A site made of an exposed β-strand beside a largely hydrophobic helical face poses two chemical problems at once. A binder has to supply backbone hydrogen bonds to the strand, and it has to cover leucines and isoleucines that lie among charged residues. The target here was the transcription factor Pcc1 from the Asgard group, and the binder was a 66-residue miniprotein.

Target sequence: MAEQNHLITLNLTLKLPFKTPKLAETVNKATAPENIEAPSTITLSSQVVDKQLIITVKAENNIRDFITTLDDYLEKIDLSLKTVAVLE

Starting binder: VIFLDLTILDKETGLERTLRIILEHGREIVYEFVDPDDDDDDFNLEEEEILKQVMQKLRELDKVFN

Predicted starting complex, target first:
């Protein structure tokens, strides 16, 4: 029974602070949005501003895909952070 | 400190809600939505479920920042 198509827009902005801009850039490269398979209702972007990695995830009407894509993205960030922590 | 802003726009009502979350070294500090004005209609149970799932994912990320 198709009951819940929330007509909603989800917009998530995540700001991750790093010790140096170089570390932020390294994580940004490791989490490049082109490596993430996302439906057309999901918009992913990332950028480095100073020592911060700023990530935006936008979803239209698809909560489950939003959560799944976010989970996948955060796993990649997790791995990158552990790699960077070893270097410092 | 990790900052997160989650904005939920309900297209039927035009109501926009923003949740701000700050994760600080193993502690969670959650800023709730700005209080709705008097015509705040509809905090759907699914919207609460979205927030719960997002929080769960953020807890996993915070373990790395420890």
């Amino acid at each position: 029974m198709a009951e819940q198509n929330h007509l909603i827009t989800l917009n998530l902005t995540l700001k991750l602070p790093f010790k140096t801009p170089k570390l932020a850039e390294t994580v940004n490269k490791a989490t490049a949005p082109e490596n993430i398979e996302a439906p057309s209702t999901i918009t992913l972007s990332s950028q480095v501003v100073d020592k911060q990695l700023i990530i935006t995830v936008k979803a239209e009407n698809n909560i489950r895909d939003f959560i799944t894509t976010l989970d996948d993205y955060l796993e990649k960030i997790d791995l990158s952070l552990k790699t960077v922590a070893v270097l410092e | 400190v990790i900052f997160l802003d989650l904005t939920i726009l309900d297209k039927e009502t035009g109501l926009e809600r923003t949740l701000r979350i700050i994760l600080e070294h193993g502690r969670e500090i959650v800023y709730e939505f700005v209080d709705p004005d008097d015509d705040d209609d509809d905090f759907n149970l699914e919207e609460e479920e979205i927030l719960k799932q997002v929080m769960q994912k953020l807890r996993e990320l915070d373990k790395v920042f420890n």

Every structure and binding outcome below was computed, and nothing was measured.

In the starting model, the binder's first strand paired with the target's backbone from L7 to K15. The binder's helix lay across target residues including I63, I67, L74 and L81. Each step made replacements in the parent sequence, meaning the best design up to that point.

## Step 1: Strand and helix together

Frankly, the V1I+L6Y+V54S mutant looked like a large step backward in the prediction. On the binder's strand, L6 had rested against target L12 and F66, while V1 only grazed target K15 and P17. On its helix, V54 had lightly touched target F66 and I67.

The mutant could not be placed on the target with confidence, so its contacts were unknown. A larger, hydroxyl-bearing tyrosine may have fitted poorly in the leucine's nonpolar site, and serine may have been too polar at position 54, but neither effect was isolated. The starting design remained the parent.

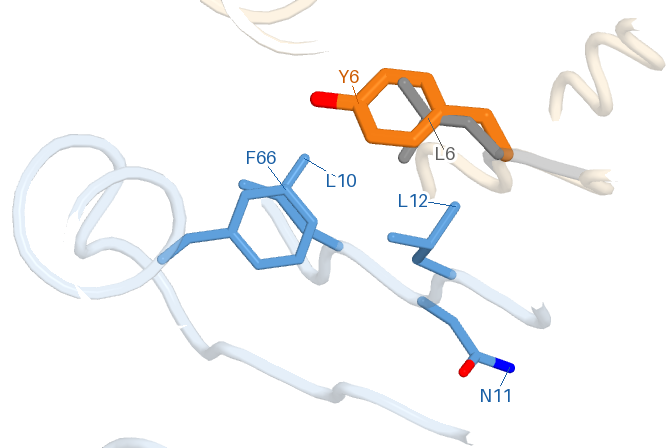
L6Y beside target L10, N11, L12 and F66, with the old side chain in gray, the new one in orange and target residues in blue. Each close-up shows one of several predicted models, with close polar atoms joined by dashes; the description keeps to bonds found in a majority of the models.

## Step 2: Arginine near the helix end

Against the target, the V64R variant was predicted to perform on par with the parent sequence. Binder V64 had leaned on target L81 and K82. Arginine kept those contacts and formed a salt bridge with target D78, but it also brought positive charge close to K82, and binder L61 lost contact with target I77. The gains and costs may have cancelled, and valine was retained.

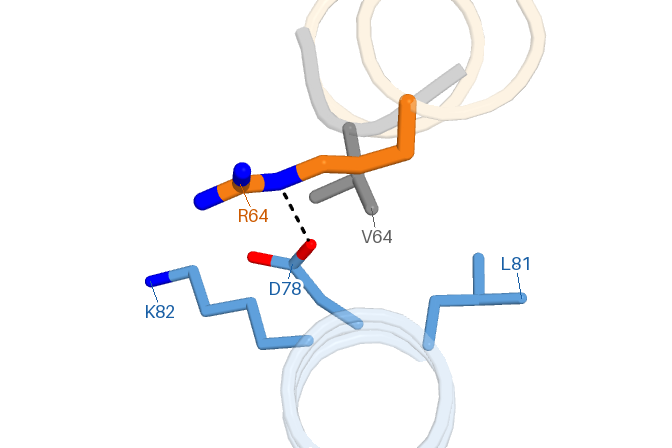
V64R with target D78, L81 and K82.

## Step 3: Rings on the helix

The computed effect of N44H+V64F on target engagement was negligible. Binder position 44 made no lasting contact as either asparagine or histidine. At position 64, phenylalanine still met target K82 but exchanged target L81 for D78, an acidic partner with little to offer a nonpolar ring. Binder L61 again lost target I77. Neither replacement was kept.

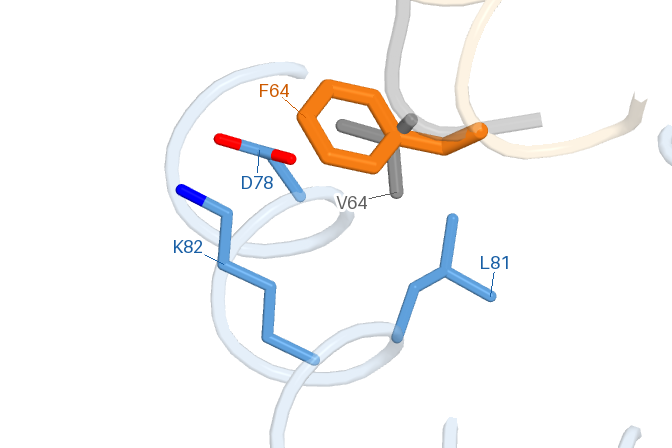
V64F with target D78, L81 and K82.

## Step 4: Changing loop and helix charges

My guess from the model was that K11Y+E46K left binding unchanged. Binder K11, in the loop after the first strand, had formed a salt bridge with target E60 and touched target I8. Tyrosine gave these up, kept the backbone hydrogen bond to target L7 and gained a hydrogen bond to target T9.

On the helix, binder E46 had contacted target Q4 and hydrogen-bonded to target H6, whereas lysine lay against target I8. Packing also shifted farther along the helix. These seemed to be even trades, and the parent stood.

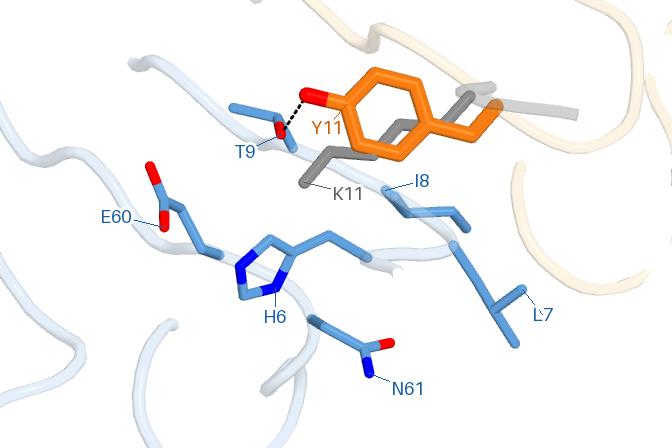
K11Y near target H6, L7, I8, T9 and E60.

## Step 5: Conservative replacements

The binder was changed by E12D+L61I+V64I, with no net effect on predicted binding. The shorter acid at loop position 12 still touched target L7. Binder L61 had reached target L16, I77 and L81, while isoleucine met target L74 instead. Binder I64 kept target L81 and traded K82 for D78. This end of the helix appeared to accept several packing arrangements, and nothing was carried forward.

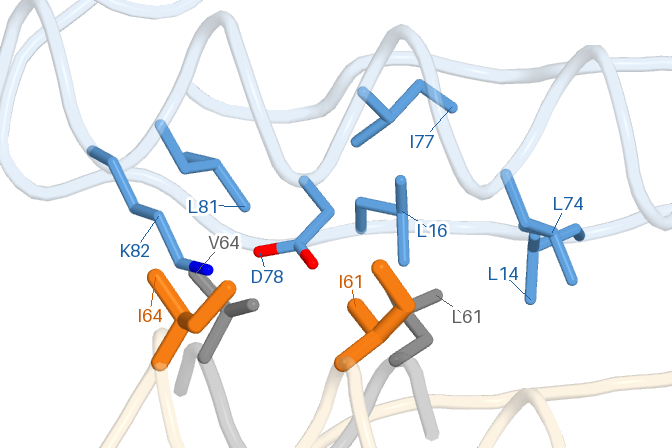
L61I+V64I among target L16, L74, I77, D78, L81 and K82.

## Step 6: Lysines to aspartates

After L9I+K11D+K57D, the binder showed parity in predicted affinity with the parent sequence. Binder I9 preserved the backbone hydrogen bond to target T9. Binder D11 lost the salt bridge to target E60, but kept its backbone pairing and gained a hydrogen bond to target T9. On the helix, binder D57 still touched target L74 but turned a salt bridge with target D71 into a close approach of like charges.

The contacts did not explain why this cost so little, though exposed salt bridges often contribute only modestly because water competes for the charges. The parent was unchanged.

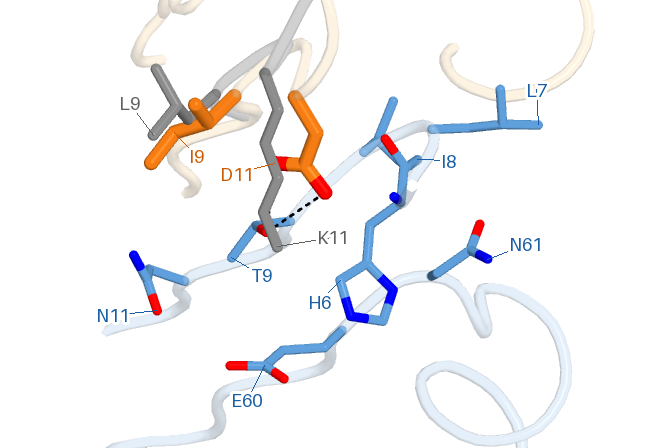
L9I+K11D near target H6, L7, I8, T9 and E60.

## Step 7: Aspartates and a phenylalanine

The D10N+D42I+F65L mutant looked like an improvement in the prediction, and it became the parent sequence. At the helix end, binder F65 had lain against target L16 and L81, and leucine settled against target L16 and F18. Binder position 10 only skimmed the target before and after, and position 42 had no stable contact in either form. Elsewhere, binder E46 lost target H6 and binder V64 lost target K82.

The contacts offered no clear cause. Leucine may have fitted better, or removing negative charge may have helped, but no single replacement could be credited.

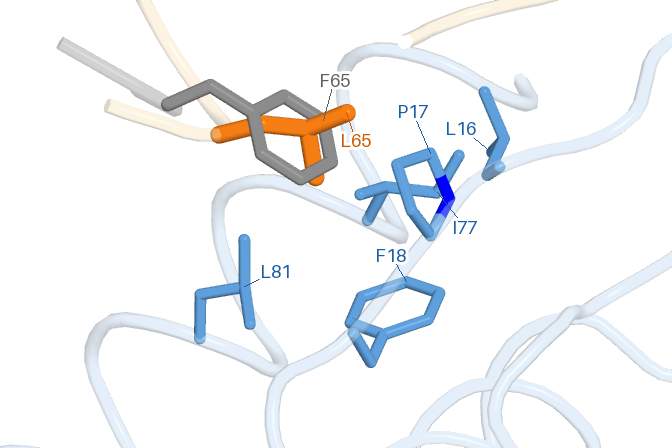
F65L with target L16, P17, F18, I77 and L81.

## Step 8: Along the helix face

Against the target, the E46V+I50L+L58E variant was modelled as performing about as well as its parent. Binder E46 had by now come to rest on target I63, and valine added target L10. Binder I50 had packed against both, whereas leucine only brushed target I67 and L70. Glutamate at position 58 lost the leucine's faint contact with target L14.

Binder I42 gained target H6, I8 and I63, so added packing early in the helix may have offset losses elsewhere. The variant was set aside.

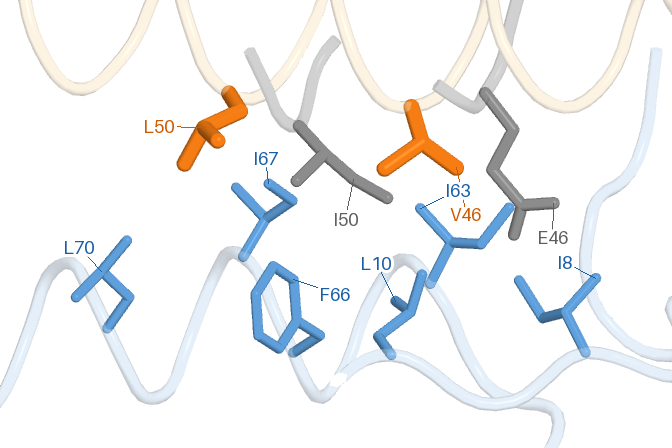
E46V+I50L near target L10, I63, I67 and L70, with the old binder laid onto the new pose.

## Step 9: Tyrosine at position 46

The computed effect of E46Y on target engagement was an improvement over the parent sequence. Where glutamate had packed only against target I63, tyrosine also covered target H6 and I8 and hydrogen-bonded to H6. Farther along the helix, binder I50 gained target F66 and binder V54 gained target L74.

As the sole replacement, E46Y earned the credit and was carried forward. Its ring probably spanned the nonpolar surface between the target's strand and helix. Lysine and valine had brought no gain here, although both were tried alongside other replacements.

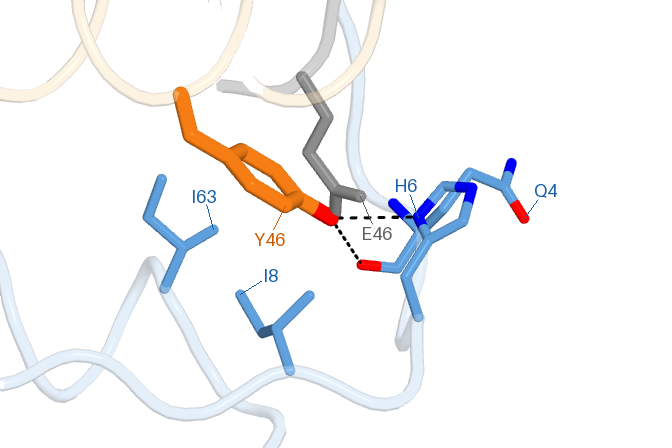
E46Y with target Q4, H6, I8 and I63.

## Step 10: Side chains on the pairing strand

My reading of the prediction was that F3V+I8L strengthened binding. Binder F3 had lain against target K15, and valine lost that packing while keeping the backbone hydrogen bond. Binder I8 had touched target L10, and leucine reached target I8 as well.

Nearby, binder N10 gained target I8 and binder Y46 gained target L10, while binder L4, L9 and K11 each lost some packing. A closer fit around target I8 and L10 was a plausible cause, but the replacements were not tested separately. Both entered the parent sequence.

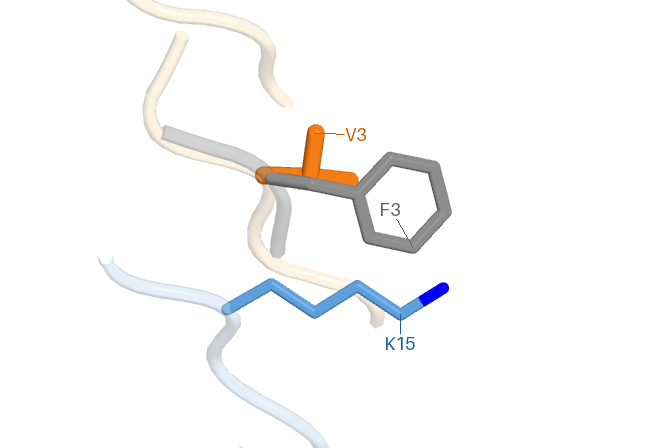
F3V beside target K15.

## Step 11: The start of the strand

The binder was changed by I2L, and no net effect on computed binding followed. Isoleucine had rested on target L16, and leucine reached target L14 too, while binder K57 lost contact with target E75. Either aliphatic shape seemed adequate for this patch, and isoleucine stayed.

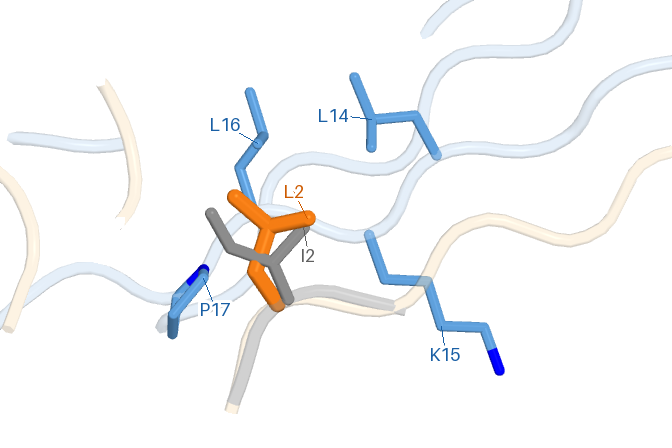
I2L with target L14, K15, L16 and P17.

## Step 12: Loop and helix end

After E12D+V64R, the binder's expected affinity matched that of the parent sequence. Binder E12 had only grazed target N5 and L7, and aspartate sat more firmly against L7. Binder V64 now scarcely reached target L81, whereas arginine contacted target L81 and K82 and formed a salt bridge with target D78. Binder I42 also gained target I8. Repulsion from target K82 may have offset these additions, and neither replacement was adopted.

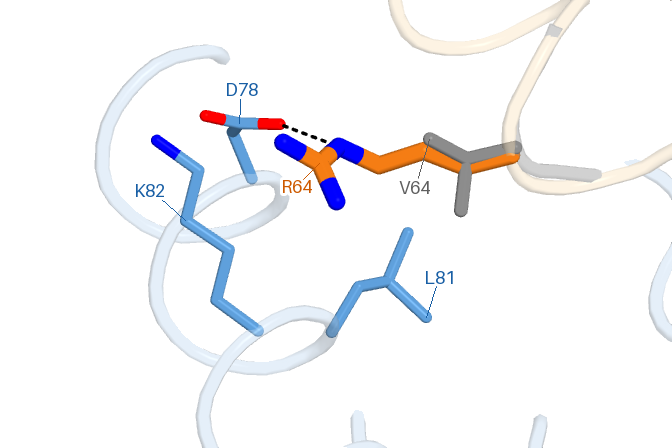
V64R, made together with E12D, beside target D78, L81 and K82.

## Step 13: Position 64 alone

Honestly, the V64R mutant looked like a wash in the model. Arginine again replaced valine's slight touch on target L81 with fuller packing and a salt bridge to target D78, close to the positive charge of target K82. This suggested that E12D had not been hiding a benefit in the previous step. The parent kept valine.

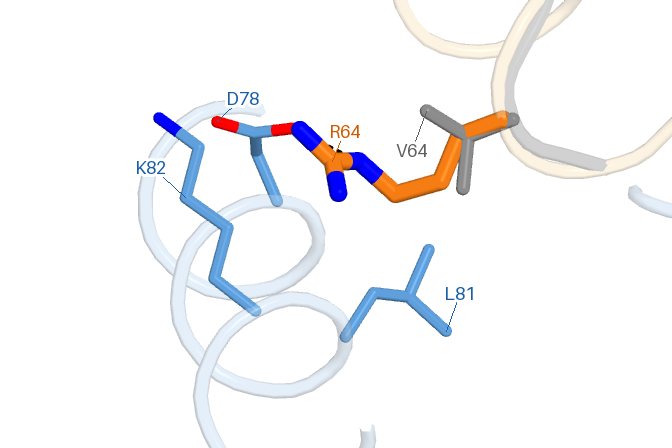
V64R alone, beside target D78, L81 and K82.

## Step 14: Leucine at position 49

Against the target, the E49L variant was predicted to perform on par with the parent sequence. Glutamate at this helix position had lightly touched target I63 and I67, and leucine packed against I63. Binder I42 meanwhile shifted from target H6 to target I8. Since binder Y46 and I50 already contacted target I63, further coverage may have added little. The replacement was not kept.

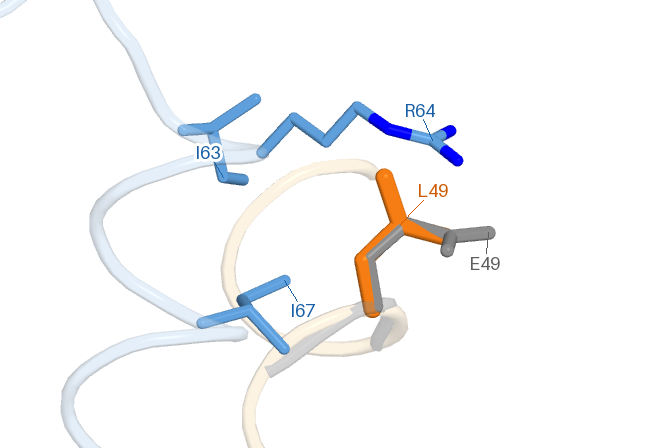
E49L with target I63, R64 and I67.

## Step 15: Arginine at position 50

The effect of I50R was to reduce modelled target engagement relative to the parent sequence. Binder I50 had nestled against target I63, F66 and I67. Of these, arginine kept only I67, and it hydrogen-bonded to target T68 and the backbone of target R64, close to that residue's positive charge. Binder E47 gained a salt bridge with target R64, but binder Y46 lost target I8 and L10.

The new polar contacts apparently did not repay the lost hydrophobic packing, whereas nonpolar leucine had been tolerated here within the step 8 combination. Isoleucine was retained.

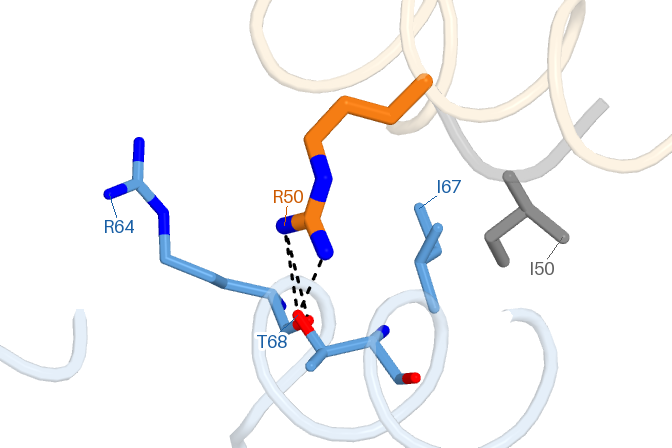
I50R near target R64, I67 and T68, with the old binder laid onto the new pose.

## Step 16: Serine in the strand

My guess from the computation was that T7S left binding unchanged. Threonine and serine made the same backbone hydrogen bond with target N11, so threonine's methyl group appeared to matter little. The parent sequence stood.

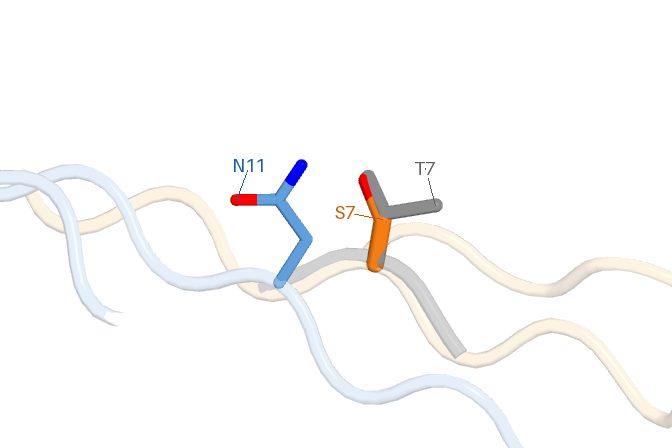
T7S beside target N11.

## What the predictions favored

The best design was the one from step 10, carrying F3V+I8L+D10N+D42I+E46Y+F65L. It was predicted to be far better than the starting binder, and its interface was modelled with confidence.

Final binder: VIVLDLTLLNKETGLERTLRIILEHGREIVYEFVDPDDDDDIFNLYEEEILKQVMQKLRELDKVLN

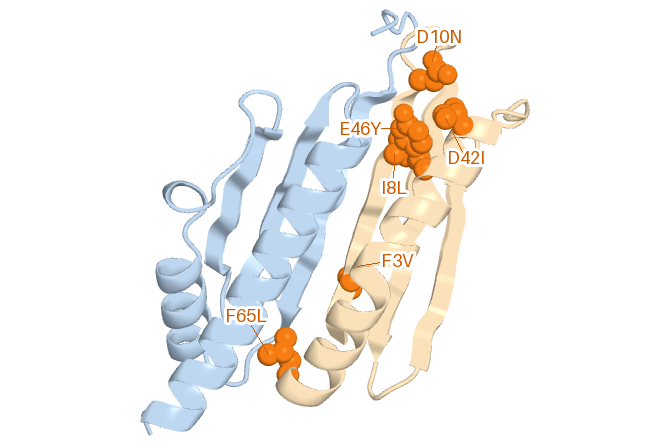
The whole final complex, with the target in pale blue, the binder in pale orange and side chains that differ from the start as orange spheres.

The predictions favored a strand whose backbone paired with target K15, T13, N11, T9 and L7 through binder positions 3, 5, 7, 9 and 11. Those bonds survived the side-chain changes tried at these positions. Between them, aliphatic residues at binder positions 2, 4, 6 and 8 covered target L16, L12, F66, L10 and I8.

On the binder's helix, the models favored tyrosine at position 46, against target I8, L10 and I63, and an aliphatic residue at position 50, against target I63, F66 and I67. Binder V54 and L58 continued that nonpolar face over target L70, L74 and L14. Binder L65, adopted as part of a combination, ended up against target L16, P17, F18 and L81.

The changes to avoid were arginine at binder position 50 and the V1I+L6Y+V54S combination. Variants that added or removed salt bridges at binder positions 11, 57 and 64 made little predicted difference. Overall, the models favored intact backbone pairing and well-fitted nonpolar packing over extra charge pairs.